The target is a general stress protein from Rhodococcus with an FMN-binding split barrel domain. The site spans its N-terminal helix, a glycine-rich loop and neighboring β-strands.

Target sequence: MAAENVEKLHALLRTLDTVMVTTVDDQNRLISRPMALRMGDFGGTLFFLAPTNSRIISHIAARSAVNISFTSANSSVSLTGTADFTTNYNSVAEHWHSMLAPWLPRGTTGAALIEVTIDEARFWSVPHGSTGATGA

Starting nanobody sequence: QVQLQESGGGSVQAGGSLRLSCVASGSTFSTSYFDWYRQAPGKQRELVAGIGPDGSTNYGDFVKGRFTISRDNAKNTVYLQMDSLKPEDTAVYYCAALAPVSDNWARTYWGHGTQVTVSS

In silico complex, binder last:
């Protein structure tokens, strides 16, 4: 049972287009925004692209703690992670894909690559016909 | 609980090779995902390579092509073959595993690290 949880997490992540990423701002508030997830070569690290001058980059520069979450009709996931970023052109370009164009209309120009190492994963399923109560 | 023990680090001249090993004990090795990370003094920890239960692999941008990750499920061991080493590869290398704690909870477990030193 427990071993299936990690396999289910990876299977779910491969199907996701967009997840919510939460960072800590300079007033110690939790700030969330949707971000495109490209799930290619997953090994416990997730990658995102964002404009270098965006709020998420300034938050991560000051505080590395992040959360990544997704909720669907049948599943919910919460990932506790540690984030860093780079503006190295080759690293950014290697993670670019045309599907990101709606999120980054200028492509790799002025973009940063965010790397999130997963520290913990929590996930829930809502069985059919249940009251929706789950462990936290 | 998963316990991870790295070995195979040491000192080598630039252009040389090392093979790191990570032996896992505890939970289910064959269904776990494993990563190698490295951290040099004063720098952030960075992904070197990862390998899934299906044998799928990924590599950090700067090390891809020179390093190869592999796994041996019979020995509960993950390997990192490091070729064409450069002084910039000098770091402590950590094995990490994302493994279940319970039915709805997984966490990353870390080894203690092994030092790799590459002399110019």
């Amino acid at each position: 049972m427990a071993a299936e949880n990690v396999e289910k997490l990876h299977a779910l992540l491969r199907t996701l287009d967009t997840v919510m990423v939460t960072t800590v701002d300079d007033q110690n508030r939790l700030i969330s925004r949707p971000m495109a997830l490209r799930m290619g070569d997953f090994g416990g690290t997730l990658f995102f692209l964002a404009p270098t001058n965006s709020r998420i980059i300034s938050h991560i520069a000051a505080r590395s703690a992040v959360n990544i979450s997704f909720t669907s009709a049948n599943s919910s996931v919460s990932l506790t992670g540690t984030a860093d970023f780079t503006t190295n052109y080759n690293s950014v370009a290697e993670h670019w894909h045309s599907m990101l164009a709606p999120w980054l209309p200028r492509g790799t120009t002025g973009a940063a690559l965010i790397e999130v190492t997963i520290d913990e994963a929590r996930f829930w399923s809502v069985p059919h016909g249940s009251t929706g109560a789950t462990g936290a | 609980q998963v316990q991870l023990q790295e070995s195979g680090g040491g000192s080598v001249q630039a252009g040389g090779s090392l093979r790191l090993s990570c032996v896992a004990s505890g939970s289910t090795f064959s269904t776990s995902y494993f990563d190698w990370y490295r951290q040099a003094p004063g720098k952030q920890r960075e992904l070197v390579a990862g390998i899934g239960p299906d044998g799928s692999t990924n590599y950090g941008d700067f090390v891809k092509g020179r390093f190869t990750i592999s796994r041996d499920n019979a020995k509960n061991t993950v390997y990192l073959q490091m070729d064409s080493l450069k002084p910039e590869d000098t770091a402590v290398y950590y094995c990490a595993a994302l493994a279940p704690v319970s039915d709805n909870w997984a966490r990353t477990y870390w080894g203690h690290g092994t030092q790799v030193t590459v002399s110019s």

All structures and outcomes here are computed rather than measured, with each effect reflecting how a predicted interface is rated. Numbering runs sequentially along each chain, not by an antibody scheme. Every swap is made in the binder, starting from the best design so far, called the current lead.

## Variant 1: Y33→K, T108→S

In CDR1, Y33 rests against target V6 and H10. In CDR3, T108 hydrogen-bonds to the backbone of target I118 and D119. The variant ranks far worse and is dropped. No reliable pose emerges, so contacts cannot show which swap is responsible.

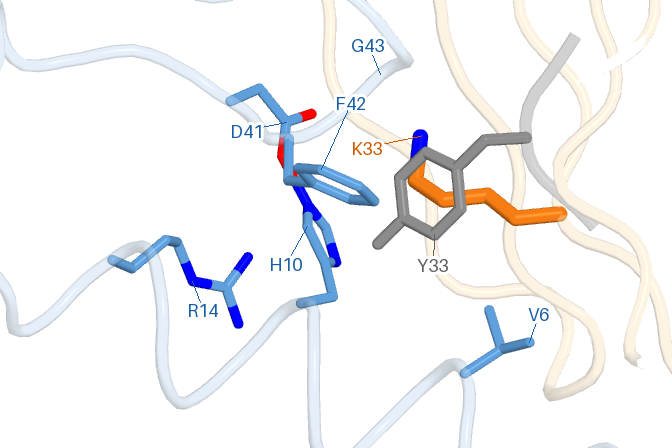
Y33→K near target V6, H10 and F42, with the old side chain gray, the new one orange and target residues blue. Each close-up shows one of several predicted models, with close polar atoms joined by dashes; a bond that most other predictions lack is treated as absent in the text.

## Variant 2: L98→Q, A106→Y

Within CDR3, L98 touches target V6, and A106 pairs backbones with target A121. The calculation strongly disfavors these swaps and cannot place the binder confidently. Glutamine may suit a nonpolar contact poorly, or tyrosine may crowd the paired strands.

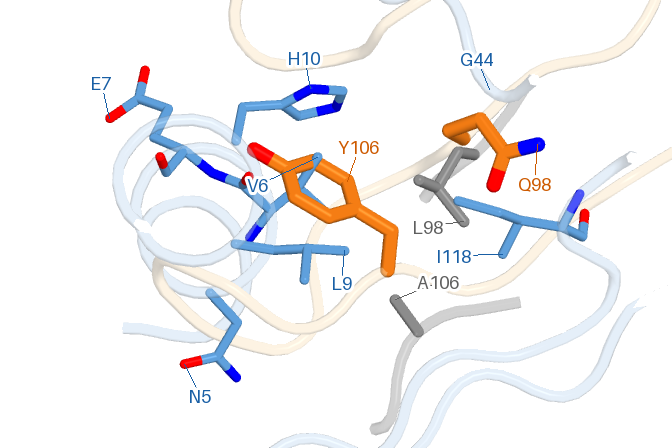
A106→Y and L98→Q, overlaid on the earlier pose, near target V6, L9 and I118.

## Variant 3: A99→T, D103→Y

Binder A99 only grazes target V6, while D103 lies against target M1. This pair ranks far below the current lead. Its binding geometry is uncertain, leaving the loss unexplained.

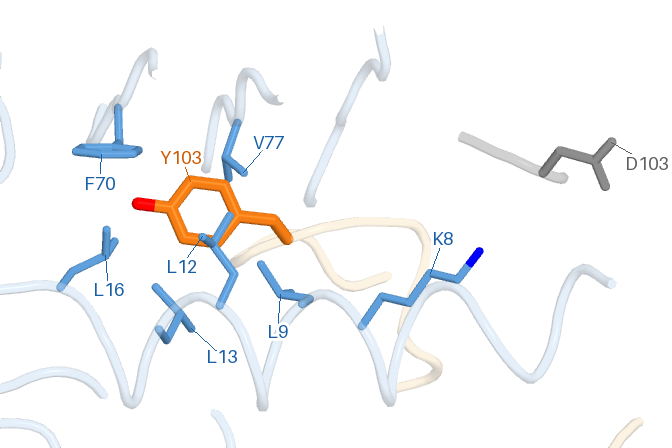
D103→Y, overlaid on the earlier pose, near target K8, L9 and L12.

## Variant 4: T31→S, A99→V, N104→Y

Binder T31 contacts target A3, A99 brushes target V6, and N104 pairs backbones with target F123. The combination is heavily disfavored, again without a dependable pose. An altered CDR3 shape is one possibility, but no swap can be singled out.

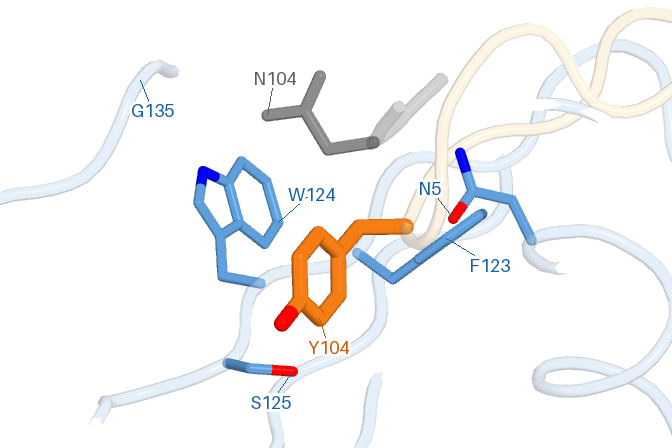
N104→Y, overlaid on the earlier pose, near target F123, W124 and S125.

## Variant 5: S102→Q

The backbone of S102, in CDR3, hydrogen-bonds to target N5. Glutamine ranks worse. It scarcely reaches N5, and binder P100 loses target A3, suggesting that the longer side chain shifts the loop.

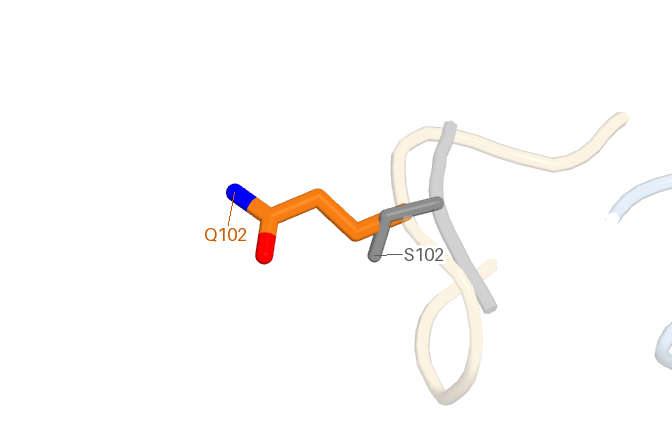
S102→Q in close-up, with no target residue near enough to draw.

## Variant 6: T28→F, N58→H, P100→M

Binder T28 grazes target A3, N58 in CDR2 bonds to the backbone of target D41, and P100 sits against target A2, A3 and V6. The ranking is essentially unchanged, and the starting design stays. F28 finds no steady partner, H58 skims target F47, and M100 meets target N5, V6 and F123. The new packing may offset the losses, which include the bond from S102 to target N5.

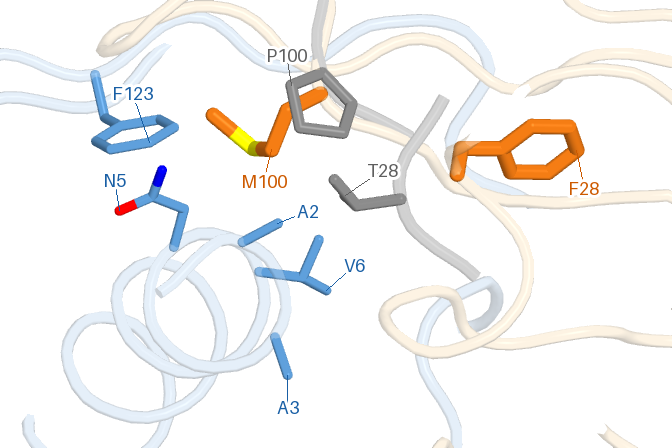
P100→M and T28→F with target A3, N5, V6 and F123.

## Variant 7: Y33→P, L98→F, N104→T

Binder Y33 and L98 both touch the target's N-terminal helix, while N104 pairs with target F123. The calculation disfavors this variant. The binder adopts a different pose, with P33 on target R106, F98 on target N53, P105 and R106, and T104 on target M35. These contacts say little about preferences at the original site.

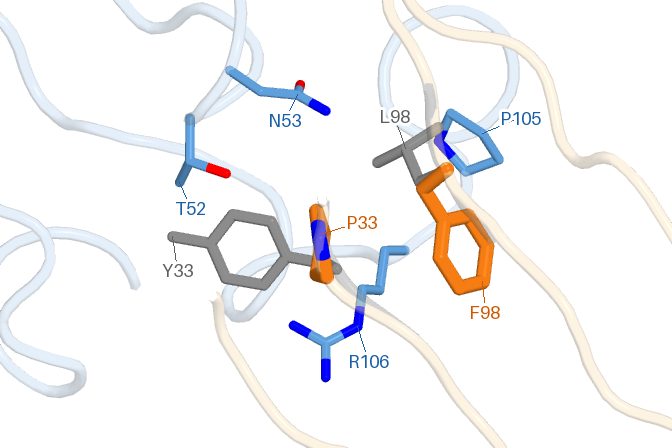
L98→F and Y33→P near target N53, P105 and R106, with the old binder overlaid on the new pose.

## Variant 8: T108→R

Binder T108 packs against target D119 and bonds to the backbone there and at I118. Arginine ranks better, and this variant becomes the current lead. R108 keeps those contacts, lies along target T117 and adds hydrogen bonds to the backbone of target G43 and G44, although binder W110 loses T117. Its long side chain probably helps by carrying hydrogen-bond donors to the carbonyls of the glycine-rich loop.

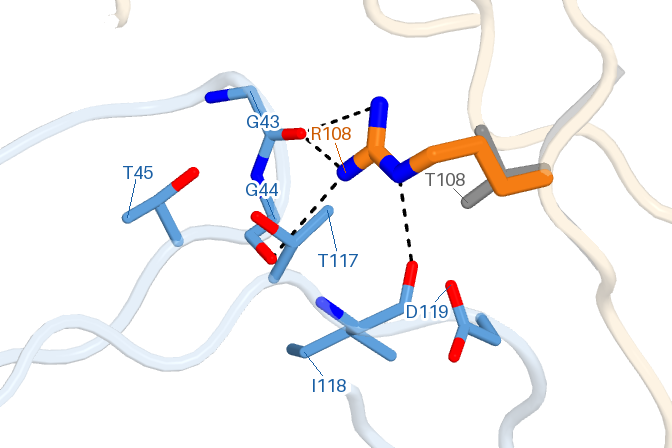
T108→R with target G43, G44, T117, I118 and D119.

## Variant 9: P100→W

In the current lead, P100 touches target A2, A3, N5 and V6. Tryptophan is disfavored. It contacts target V6 and L9 but gives up the start of the chain, and S102 loses its bond to target N5. The large ring may displace more than it replaces.

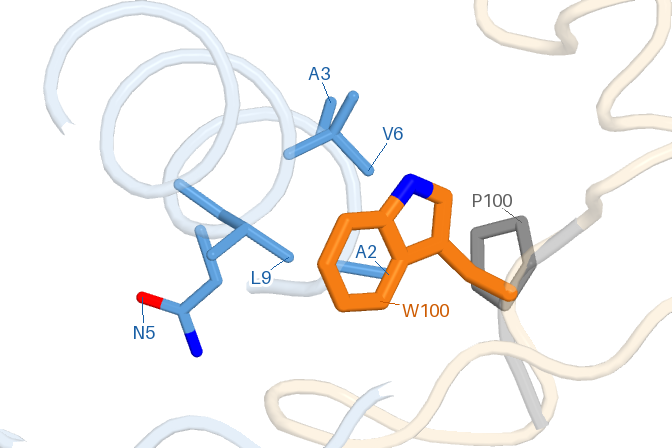
P100→W with target A2, A3, N5, V6 and L9.

## Variant 10: Y33→A, D35→Q, S56→T

Binder Y33 contacts target V6, E7, H10 and F42, D35 bonds to the backbone of target G43, and S56 touches target F42. The result is about level, and the swaps are not kept. A33 hardly reaches the target, Q35 still touches G43, and T56 meets H10. A new bond from framework R45 to target T117 may help compensate for the missing ring.

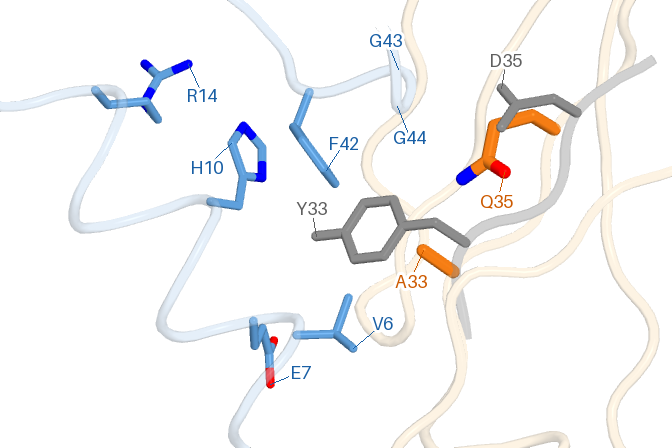
Y33→A and D35→Q with target V6, H10, F42 and G43.

## Variant 11: S56→R, D103→E, W105→F

Binder S56 rests on target F42, and D103 contacts target M1 and A2. W105 lies against target E120 and R122, hydrogen-bonding to the former. The calculation favors the trio, and all are carried forward. E103 keeps M1, and F105 keeps the packing without the E120 bond, while R56 comes near the like-charged target R14. These contacts do not explain the gain, which may arise elsewhere, as binder Y33, L47 and D61 pick up target G43, F47 and S91, respectively.

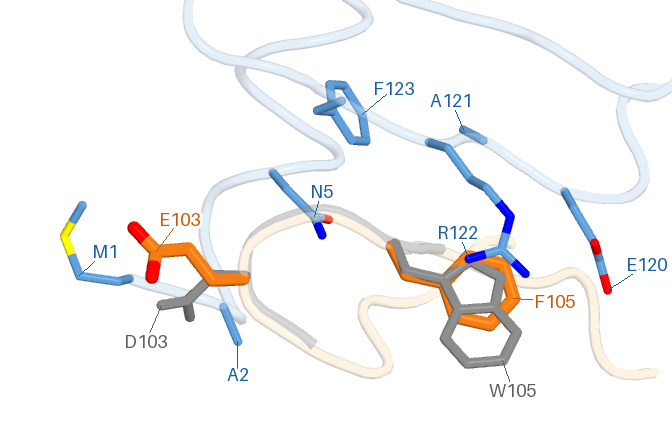
W105→F and D103→E with target M1, A2, E120 and R122.

## Variant 12: P100→I

Binder P100 still covers target A2, A3, N5 and V6. With isoleucine, the design ranks worse. I100 retains only V6, and hydrogen bonds from T31 to target A3 and from S102 and F105 to target N5 disappear. Proline's rigid ring plausibly helps position the loop for these contacts.

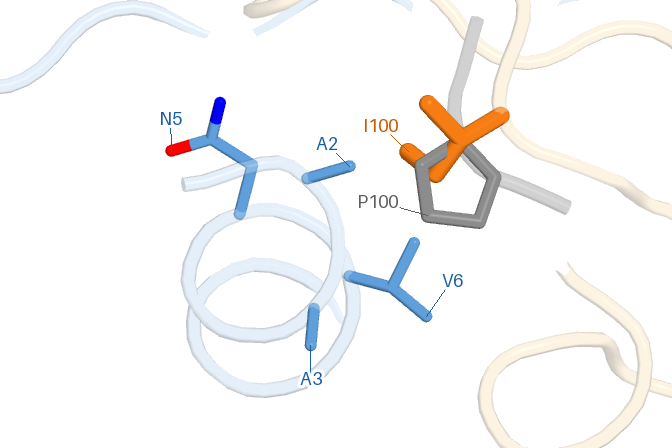
P100→I with target A2, A3, N5 and V6.

## Variant 13: N104→Q, R107→G

Binder N104 pairs with and packs against target F123, while R107 forms a salt bridge with target E120. The pair is disfavored. Q104 keeps only the backbone bond, and G107 merely brushes target D119. Losing the salt bridge and loosening a paired strand with glycine are plausible causes, though the swaps are not separated.

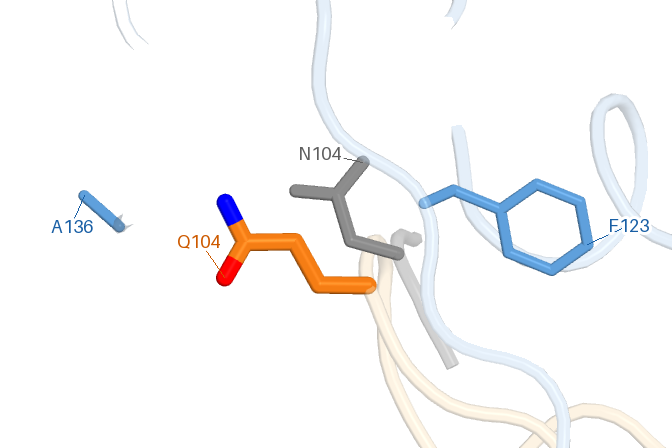
N104→Q with target F123 and A136.

## Variant 14: S102→A, R107→Y

Binder S102 bonds through its backbone to target N5, and R107 balances the charge of target E120. This variant ranks far worse. No trustworthy pose is available to explain why, although removing R107 again accompanies a decline.

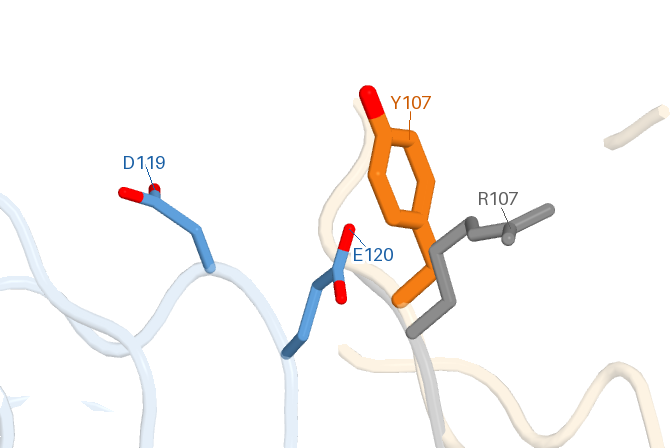
R107→Y with target D119 and E120.

## Variant 15: T31→H, L98→Y

Binder T31 hydrogen-bonds to the backbone of target A3, and L98 touches target V6. The swaps rank below the current lead. H31 touches A3 without the bond, and Y98 spreads across target V6, G43, G44 and I118, while framework L47 loses target F47. The added bulk may tilt the binder, trading distant contacts for local ones.

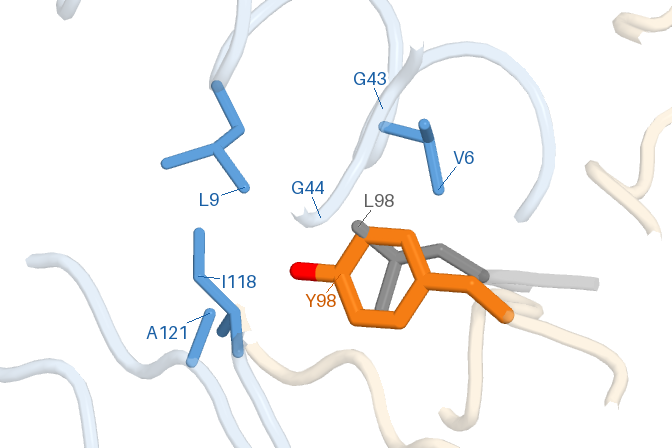
L98→Y with target V6, G43, G44 and I118.

## Variant 16: G52→N, P100→I

In CDR2, G52 has no steady target contact, while P100 lies on target A2, A3, N5 and V6. Together the swaps are favored, and both enter the current lead. N52 bonds to the backbone of target F42, R56 to that of target G40, and I100 now meets target M1, V6 and L9. Since P100→I alone ranks worse in the same background, G52→N makes the difference, perhaps by anchoring CDR2 so that isoleucine sits better against the helix.

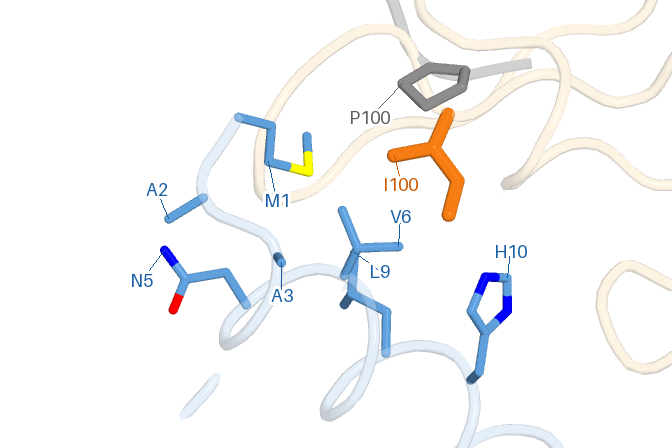
P100→I with target M1, V6, L9 and H10.

## Variant 17: A99→V, E103→D

Binder A99 now lacks any steady target contact, and E103, which reverts here to its starting identity, touches target N5. The variant ranks better and is kept. V99 has no lasting partner either, and D103 only skims the target's N-terminal region, but I100 gains target H10. Direct contacts explain little, so the benefit may come from loop shape.

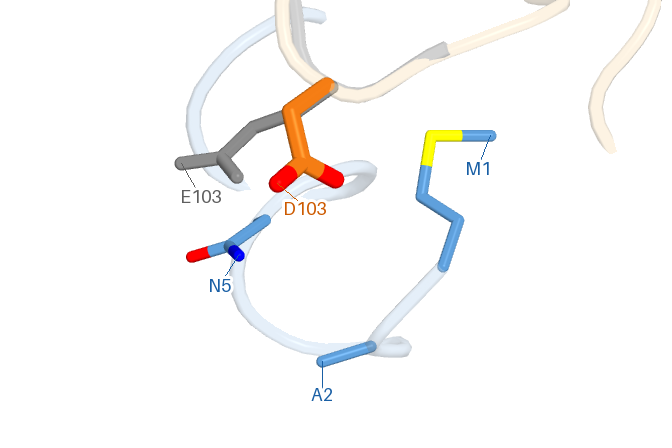
E103→D with target M1, A2 and N5.

## What the target wants

The best design is variant 17, which ranks far better than the start and has a confidently predicted interface. It carries G52→N, S56→R, A99→V, P100→I, W105→F and T108→R.

Final sequence: QVQLQESGGGSVQAGGSLRLSCVASGSTFSTSYFDWYRQAPGKQRELVAGINPDGRTNYGDFVKGRFTISRDNAKNTVYLQMDSLKPEDTAVYYCAALVIVSDNFARRYWGHGTQVTVSS

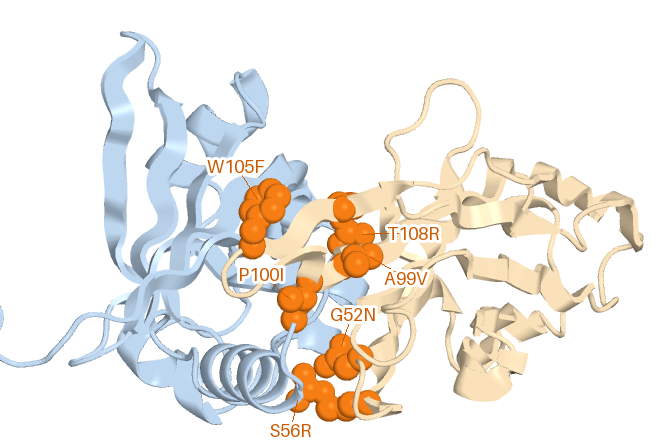
The final complex, with the target pale blue, the binder pale orange and side chains that differ from the start as orange spheres.

The predictions favor a CDR3 that pairs with the target's strand, joining the backbones of binder positions 104, 106 and 108 to target F123, A121 and D119. An aromatic ring at binder 105 covers target E120 and R122. Arginine at 107 appears worth keeping, although it is never changed alone.

The best-supported gains come from hydrogen-bond donors that reach the backbone of the target's glycine-rich loop: arginine at 108 and, alongside I100, asparagine at 52. Against the target's helix, the predictions favor a moderately sized nonpolar residue at 100, such as proline, or isoleucine when N52 is present. Binder Y33 and L98 pack around target F42, though alanine at 33 is tolerated in one combination. Framework Y37, Q44, L47, D61 and W110 extend the interface.

The calculation disfavors tryptophan at 100 and glutamine at 102. Every variant that replaces L98 or introduces a tyrosine into CDR3 also ranks worse, always with other swaps present, so those changes call for caution without being individually to blame.